# Nanobody edits against a bacterial methylated-DNA–[protein]-cysteine S-methyltransferase

The nanobody covers a patch of helices and neighboring loops on a bacterial methylated-DNA–[protein]-cysteine S-methyltransferase, a surface that mixes charged, polar and hydrophobic side chains. All structures and binding outcomes here are computed predictions rather than experimental measurements.

Target sequence: MEQTGKRAAHGPEEFYEEVYSIVRQIPPGKVLTYGAIARMMGRPRHARLVGRALWGTPSGRGIPCHRVVNSRGGTAPGWDGQRNLLENEGVPFHRNGRVVLERCLWQPDGEPPDE

Starting nanobody: QVQLQESGGGLVQPGGSLRLSCAASGRTSRTLSTSWFRQAPGKEREFVATALWRDGDTFYADSVQGRFTVSRDNAKNTVYLQMNSLKPEDTAVYYCAILILTRSLRALTYWGQGTQVTVSS

Residues are numbered sequentially along each chain, without an antibody numbering scheme. All edits are in the binder, and each variant is built on and compared with the running best, initially the starting design.

## 1. F59Q

F59Q, in CDR2, makes the nanobody much less likely to bind, by the model. Phe59 rests against target Arg24 and Gly62, whereas glutamine only grazes target Arg24 and Arg61. The pose shifts, and binder Thr50 also leaves Arg24. A flat aromatic ring probably covers this patch better than a flexible amide.

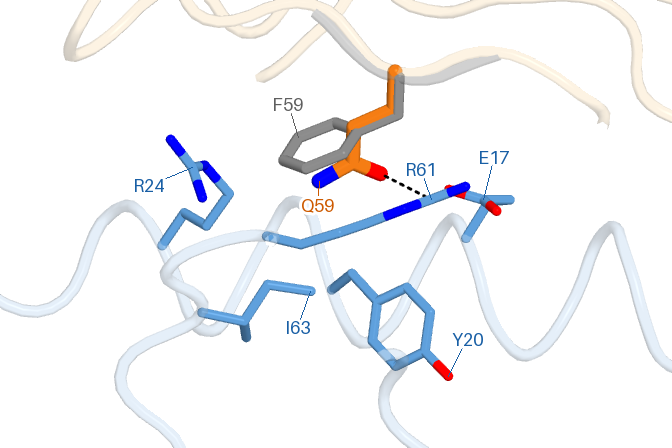
F59Q near target Arg24 and Arg61, with the old binder overlaid on the new pose; old side chains are gray, new ones orange and target residues blue. Dashes in these pictures mark polar contacts in a single prediction; the text follows the consensus of the predictions, so the two can differ.

## 2. F59L and L108A

F59L in CDR2 and L108A in CDR3 are together predicted to be strongly deleterious. Phe59 normally meets target Arg24 and Gly62, while Leu108 has no stable partner. The variant cannot be placed reliably, so its contacts are unknown. Losing the ring is a plausible cause, but L108A may contribute.

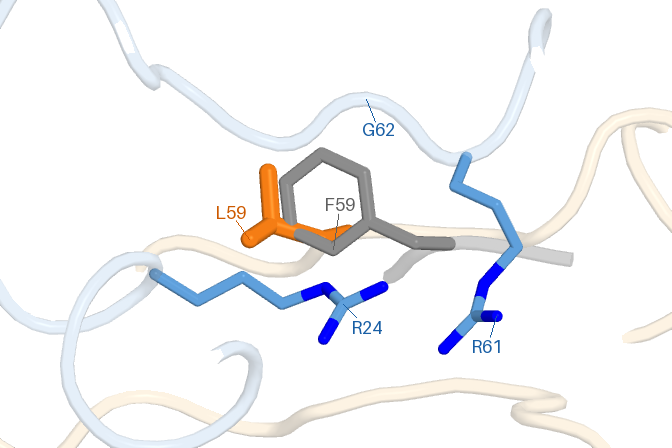
F59L with target Arg24, Arg61 and Gly62.

## 3. L99P and L101V

The CDR3 pair L99P and L101V lowers predicted affinity. Leu99 touches target Ser21 and Gln25, but proline keeps only Ser21. Val101 retains leucine's contact with target Pro108, adds Ile22, Met40 and Trp106, and hydrogen-bonds through its backbone to Gln25 and Gly110. However, the pose moves, and binder Phe47 and Phe59 both lose target Arg24, which may outweigh these gains.

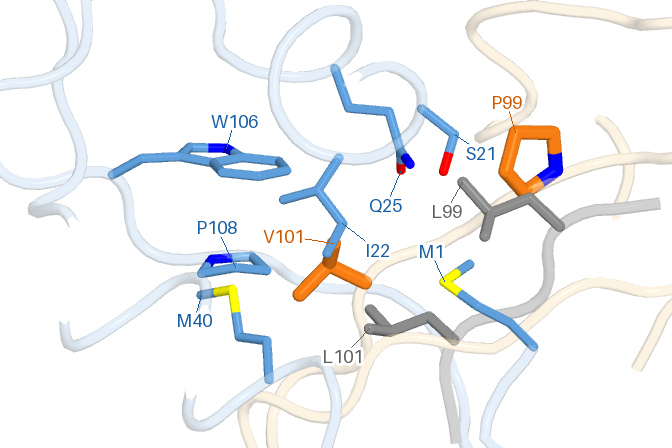
L99P and L101V with target Ser21, Ile22, Gln25, Met40, Trp106 and Pro108.

## 4. S33E and W53Q

S33E in CDR1 with W53Q in CDR2 is computed to be favorable, and this variant becomes the running best. Ser33 only brushes target Gln25. The longer, negatively charged glutamate forms a salt bridge with target Arg24 and hydrogen bonds with Ser21 and Gln25, although binder Phe47 loses Arg24. Position 53 makes no lasting contact in either form, so Glu33 is the likelier contributor, though the edits are not separated.

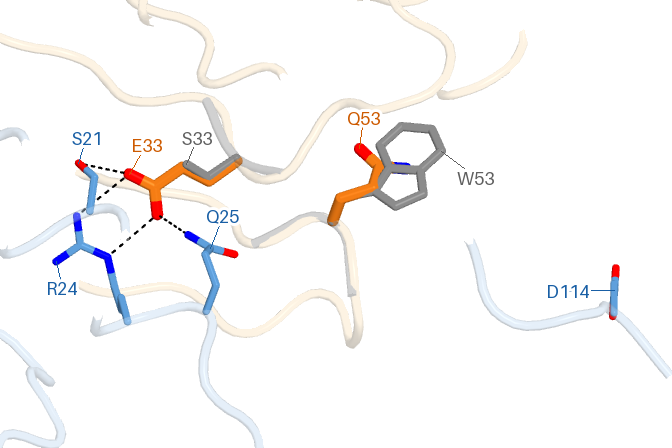
S33E and W53Q with target Ser21, Arg24 and Gln25.

## 5. L32V

L32V, in CDR1, is predicted to be neutral, leaving the running best unchanged. The smaller valine lies against target Gln25 just as leucine does. CDR3 trades some contacts, with binder Leu101 moving from target Pro108 to Met40, for no apparent net gain.

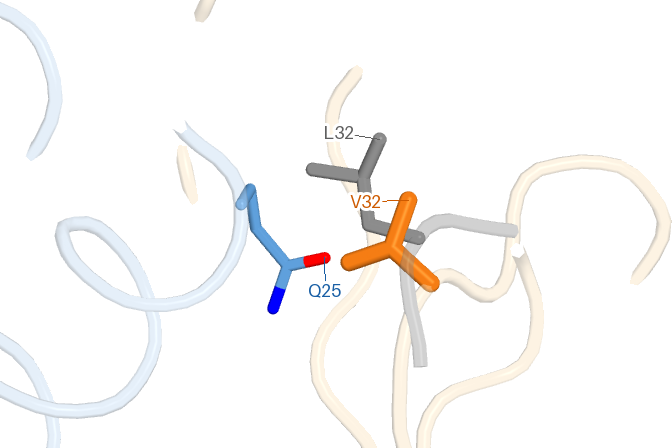
L32V beside target Gln25.

## 6. L105Y and R106Y

The calculation strongly disfavors L105Y with R106Y in CDR3. Position 105 moves from target Asp109 to Pro108, and position 106 exchanges target Met41 and Gly42 for Arg39. Two bulky rings may fit this helix end poorly, and a positive charge is lost near an acidic target loop. Neither edit can be blamed individually.

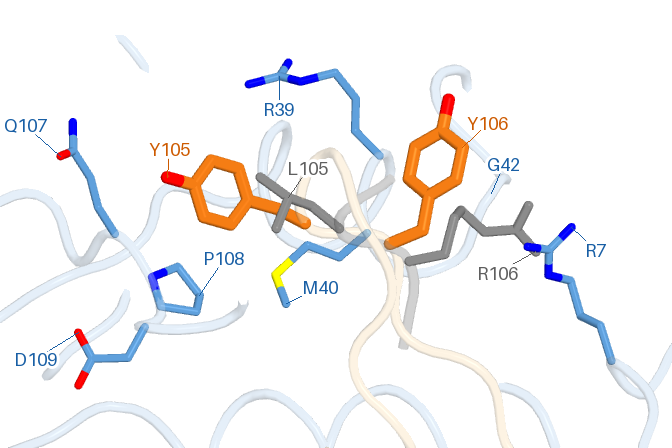
L105Y and R106Y with target Arg39, Met40, Gly42, Pro108 and Asp109.

## 7. L52D and R54Y

With L52D and R54Y in CDR2, predicted affinity is far lower. In the running best, Leu52 leans on target Arg24, while Arg54 hydrogen-bonds to the backbone of target Gln25 and touches Pro27. No dependable pose emerges for the variant. Aspartate might seem a natural partner for Arg24, but it removes a nonpolar contact, and the tyrosine may disrupt the hydrogen bond.

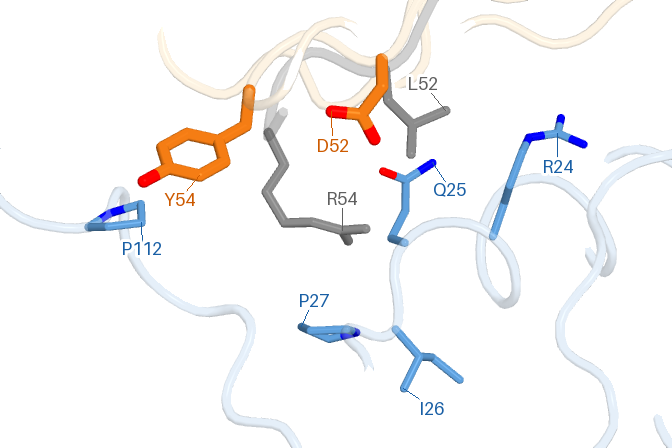
L52D and R54Y overlaid on the earlier design's pose, near target Arg24, Gln25 and Pro27.

## 8. L52F

L52F alone is computed to be highly unfavorable. Leucine sits against target Arg24, and with phenylalanine the model finds no convincing arrangement of the complex. Both residues are hydrophobic, which suggests that size or shape matters here.

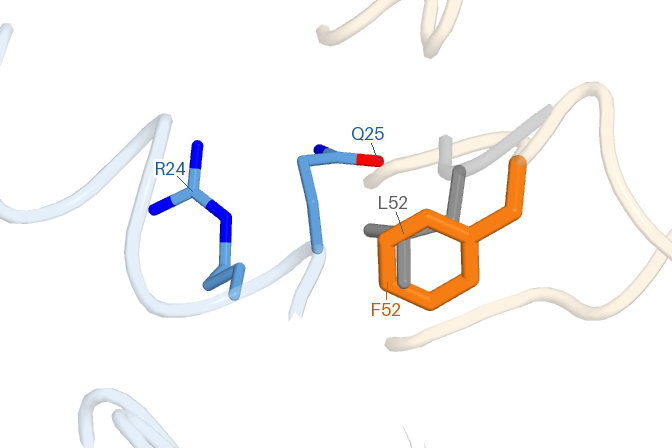
L52F with target Arg24 and Gln25.

## 9. L32F

L32F leaves the nanobody less likely to bind, by the model. The ring preserves leucine's contact with target Gln25, but the pose shifts, bringing binder Leu101 to target Met40 and binder Leu105 to target Pro108. These contacts do not explain the decline, though the extra bulk may be hard to accommodate.

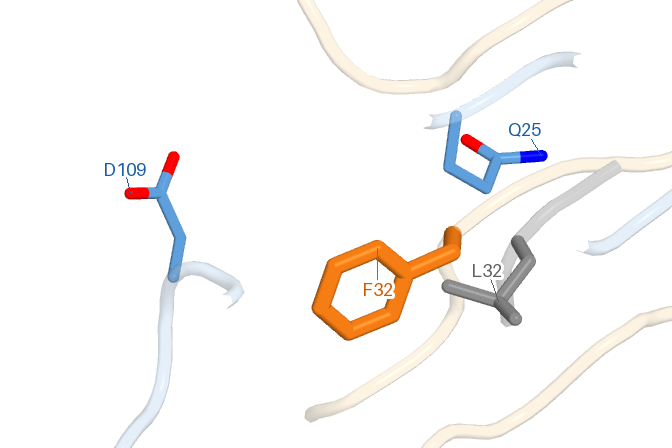
L32F with target Gln25 and Asp109.

## 10. S29R and L99P

Combining S29R in CDR1 with L99P in CDR3 is predicted to be severely deleterious. Arg29 reaches target Pro112, where serine has no regular contact, and binder Arg30 engages more of that loop. Pro99, however, loses target Gln25 and scarcely meets Ser21, while binder Thr50 leaves target Arg24. Both variants carrying L99P fare poorly, which casts suspicion on proline without isolating it.

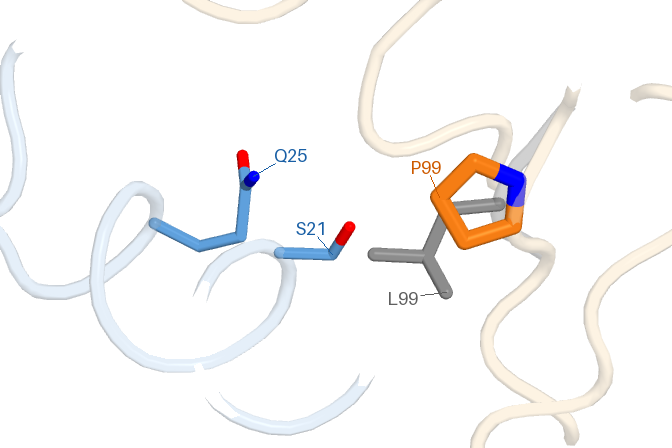
L99P with target Ser21 and Gln25.

## 11. L101Q

Predicted affinity drops sharply with L101Q in CDR3. Leucine's nonpolar contact with target Pro108 gives way to a hydrogen bond with the backbone of target Asp109. An amide pays to shed its water, and the new bond probably does not offset both that cost and the lost packing.

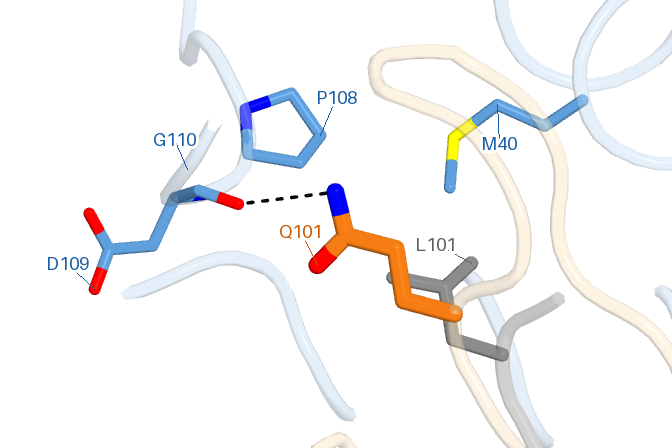
L101Q with target Met40, Pro108, Asp109 and Gly110.

## 12. T109L

T109L, in CDR3, is favored by the calculation and gives a new running best. Threonine makes only glancing contact with target Arg7. Leucine settles against target Glu17 and Glu18, and its backbone hydrogen-bonds to target Ala8 and Glu18. Binder Leu99 also gains target Ile22, and binder Trp111 gains Glu14. Glutamates have nonpolar stems, and covering them plausibly helps seat the loop.

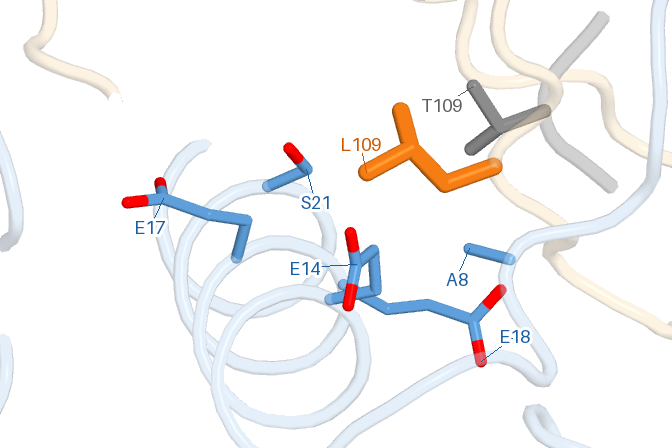
T109L with target Ala8, Glu14, Glu17 and Glu18.

## 13. T50W

T50W, in CDR2, leaves predicted affinity about the same and is not carried forward. Tryptophan keeps threonine's contact with target Arg24, reaches Gly62 and hydrogen-bonds to the backbone of Arg61. The pose adjusts, and binder Leu52 and Phe59 lose Arg24, so gains and losses appear to cancel.

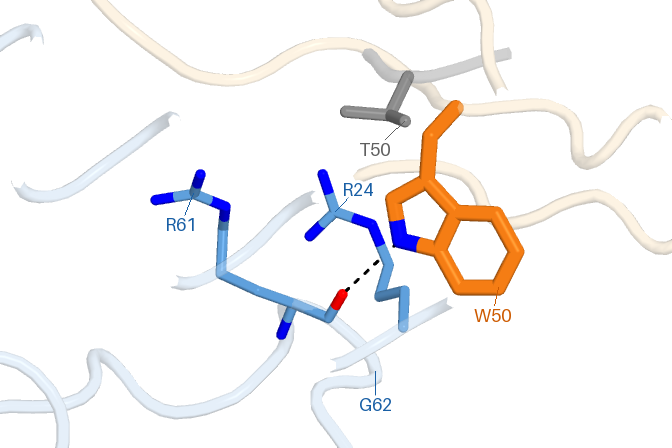
T50W with target Arg24, Arg61 and Gly62.

## 14. L32S

The calculation neither favors nor disfavors L32S, and Leu32 stays. Serine replaces leucine's packing against target Gln25 with a hydrogen bond from its own backbone. In the shifted pose, binder Glu33 still touches Gln25 but no longer hydrogen-bonds to it. Taken with the valine and phenylalanine variants, this suggests that position 32 tolerates shrinking better than enlargement.

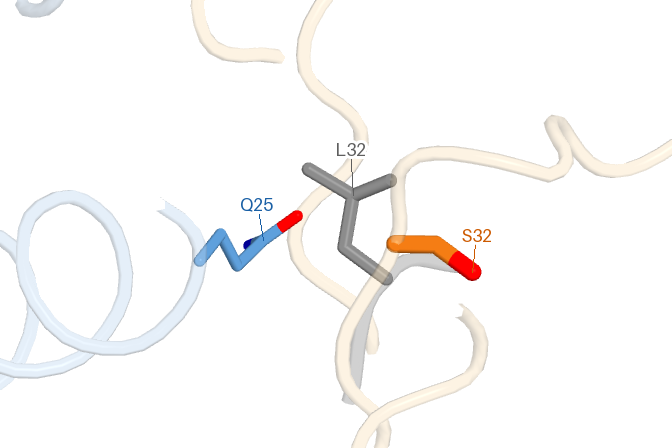
L32S beside target Gln25.

## 15. L109N

L109N is computed to be unfavorable. Asparagine hardly reaches target Glu18, giving up leucine's packing on the glutamates and its backbone hydrogen bonds. The pose changes, and binder Leu99 loses target Ile22 while binder Ala107 loses packing with target Met40. Like threonine, this small polar residue seems less able to anchor CDR3.

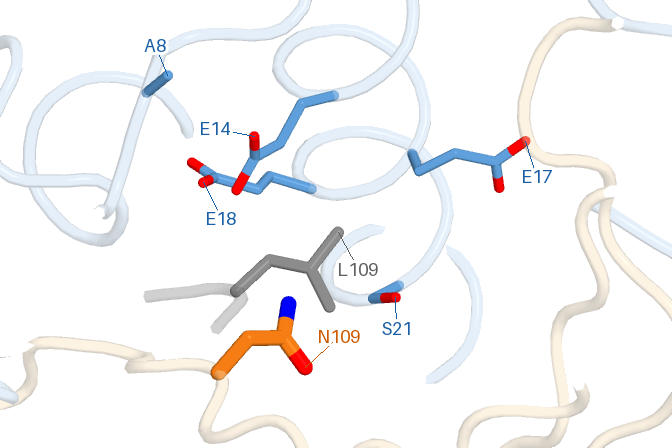
L109N with target Ala8, Glu17 and Glu18.

## 16. A107F and L108Y

Predicted affinity is higher with A107F and L108Y in CDR3, and the pair joins the running best. Phe107 retains alanine's contacts with target Ile22 and Met40, including the backbone-to-backbone hydrogen bond to Met40, and extends to target Trp106. Tyr108 gives up leucine's contact with target Arg7 and only skims Glu18, to which binder Leu109 loses its hydrogen bond. Fuller coverage of the hydrophobic cluster is a likely explanation, although Phe107 is not tested alone.

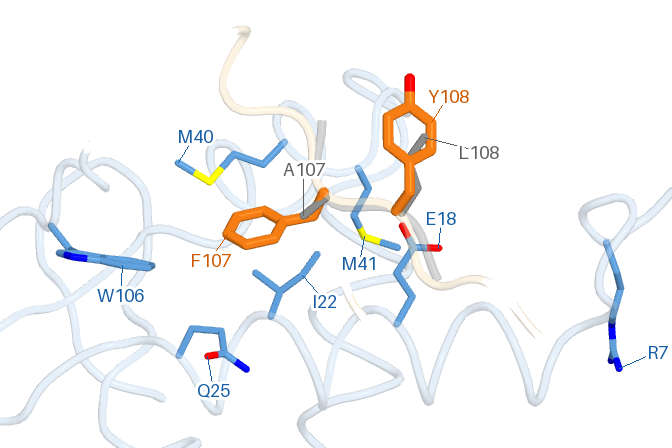
A107F and L108Y with target Glu18, Ile22, Met40 and Trp106.

## 17. E33G

By the model, E33G makes the nanobody far less likely to bind. Removing the side chain eliminates the salt bridge to target Arg24 and the hydrogen bonds to Ser21 and Gln25, leaving a faint contact with Gln25. Binder Phe59 also loses target Arg61. This single edit supports a major role for Glu33, though glycine may also loosen CDR1.

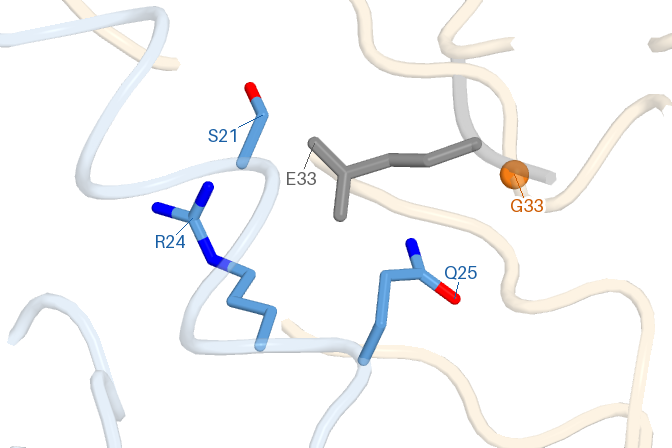
E33G with target Ser21, Arg24 and Gln25.

## 18. L99F and R103F

L99F with R103F, both in CDR3, is heavily disfavored by the calculation. Phe99 touches the same target residues as leucine: Ser21, Ile22 and Gln25. Phe103 forfeits arginine's salt bridge to target Glu111 and stays at the fringe of that loop, while binder Thr50 loses target Arg24. The missing charge pair is a plausible cause, but crowding at position 99 cannot be excluded.

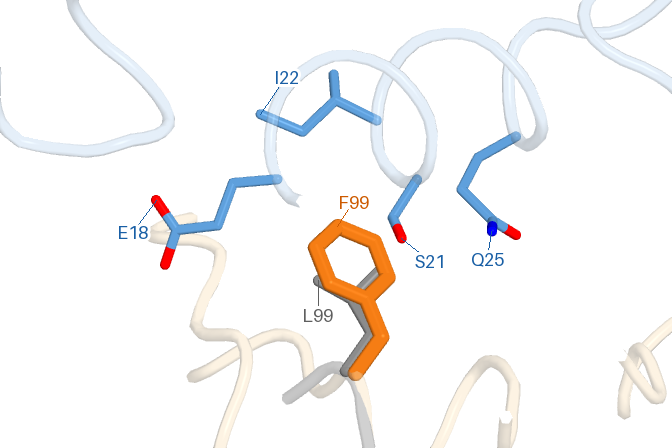
L99F with target Glu18, Ser21, Ile22 and Gln25.

## The resulting design

The overall best is variant 16, which carries S33E, W53Q, A107F, L108Y and T109L. Its predicted affinity is far higher than that of the starting design, and its interface is modelled with confidence.

Final sequence: QVQLQESGGGLVQPGGSLRLSCAASGRTSRTLETSWFRQAPGKEREFVATALQRDGDTFYADSVQGRFTVSRDNAKNTVYLQMNSLKPEDTAVYYCAILILTRSLRFYLYWGQGTQVTVSS

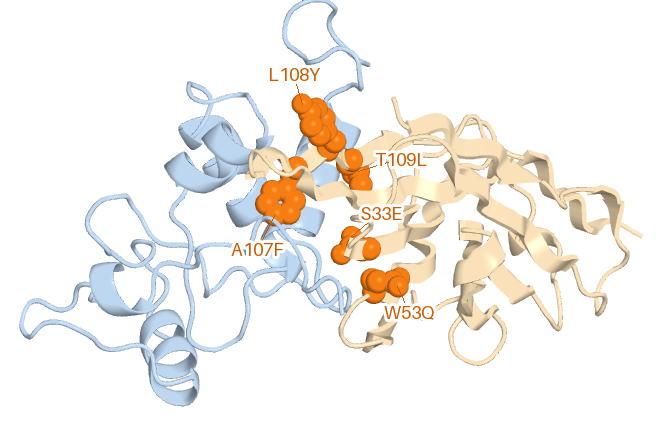
The whole final complex, with the target in pale blue, the binder in pale orange and side chains that differ from the start as orange spheres.

## What the predictions favor on this target

The predictions favor a glutamate at binder position 33, pairing with target Arg24 and hydrogen-bonding to Ser21 and Gln25. Nearby, they prefer leucine at binder position 52, against Arg24, and an aromatic ring at 59, beside target Arg61 and Gly62.

In CDR3 they favor mainly hydrophobic side chains: Leu109 along target Glu17 and Glu18, Leu101 over glutamine and, on evidence from paired edits, Leu99 at target Ser21, Ile22 and Gln25, and Phe107 against target Ile22, Met40 and Trp106. Binder Arg103 and Arg106 appear worth keeping, with the same caveat. Framework Arg45 forms a salt bridge with target Glu14 but is untested.

Binder position 32 accepts smaller residues and position 50 accepts tryptophan, without predicted gain. Edits to avoid are glycine at 33, phenylalanine at 32 or 52, polar amides at 59, 101 or 109, and probably proline at 99. Added contacts alone are a poor guide, since several variants gain them and still lose predicted affinity.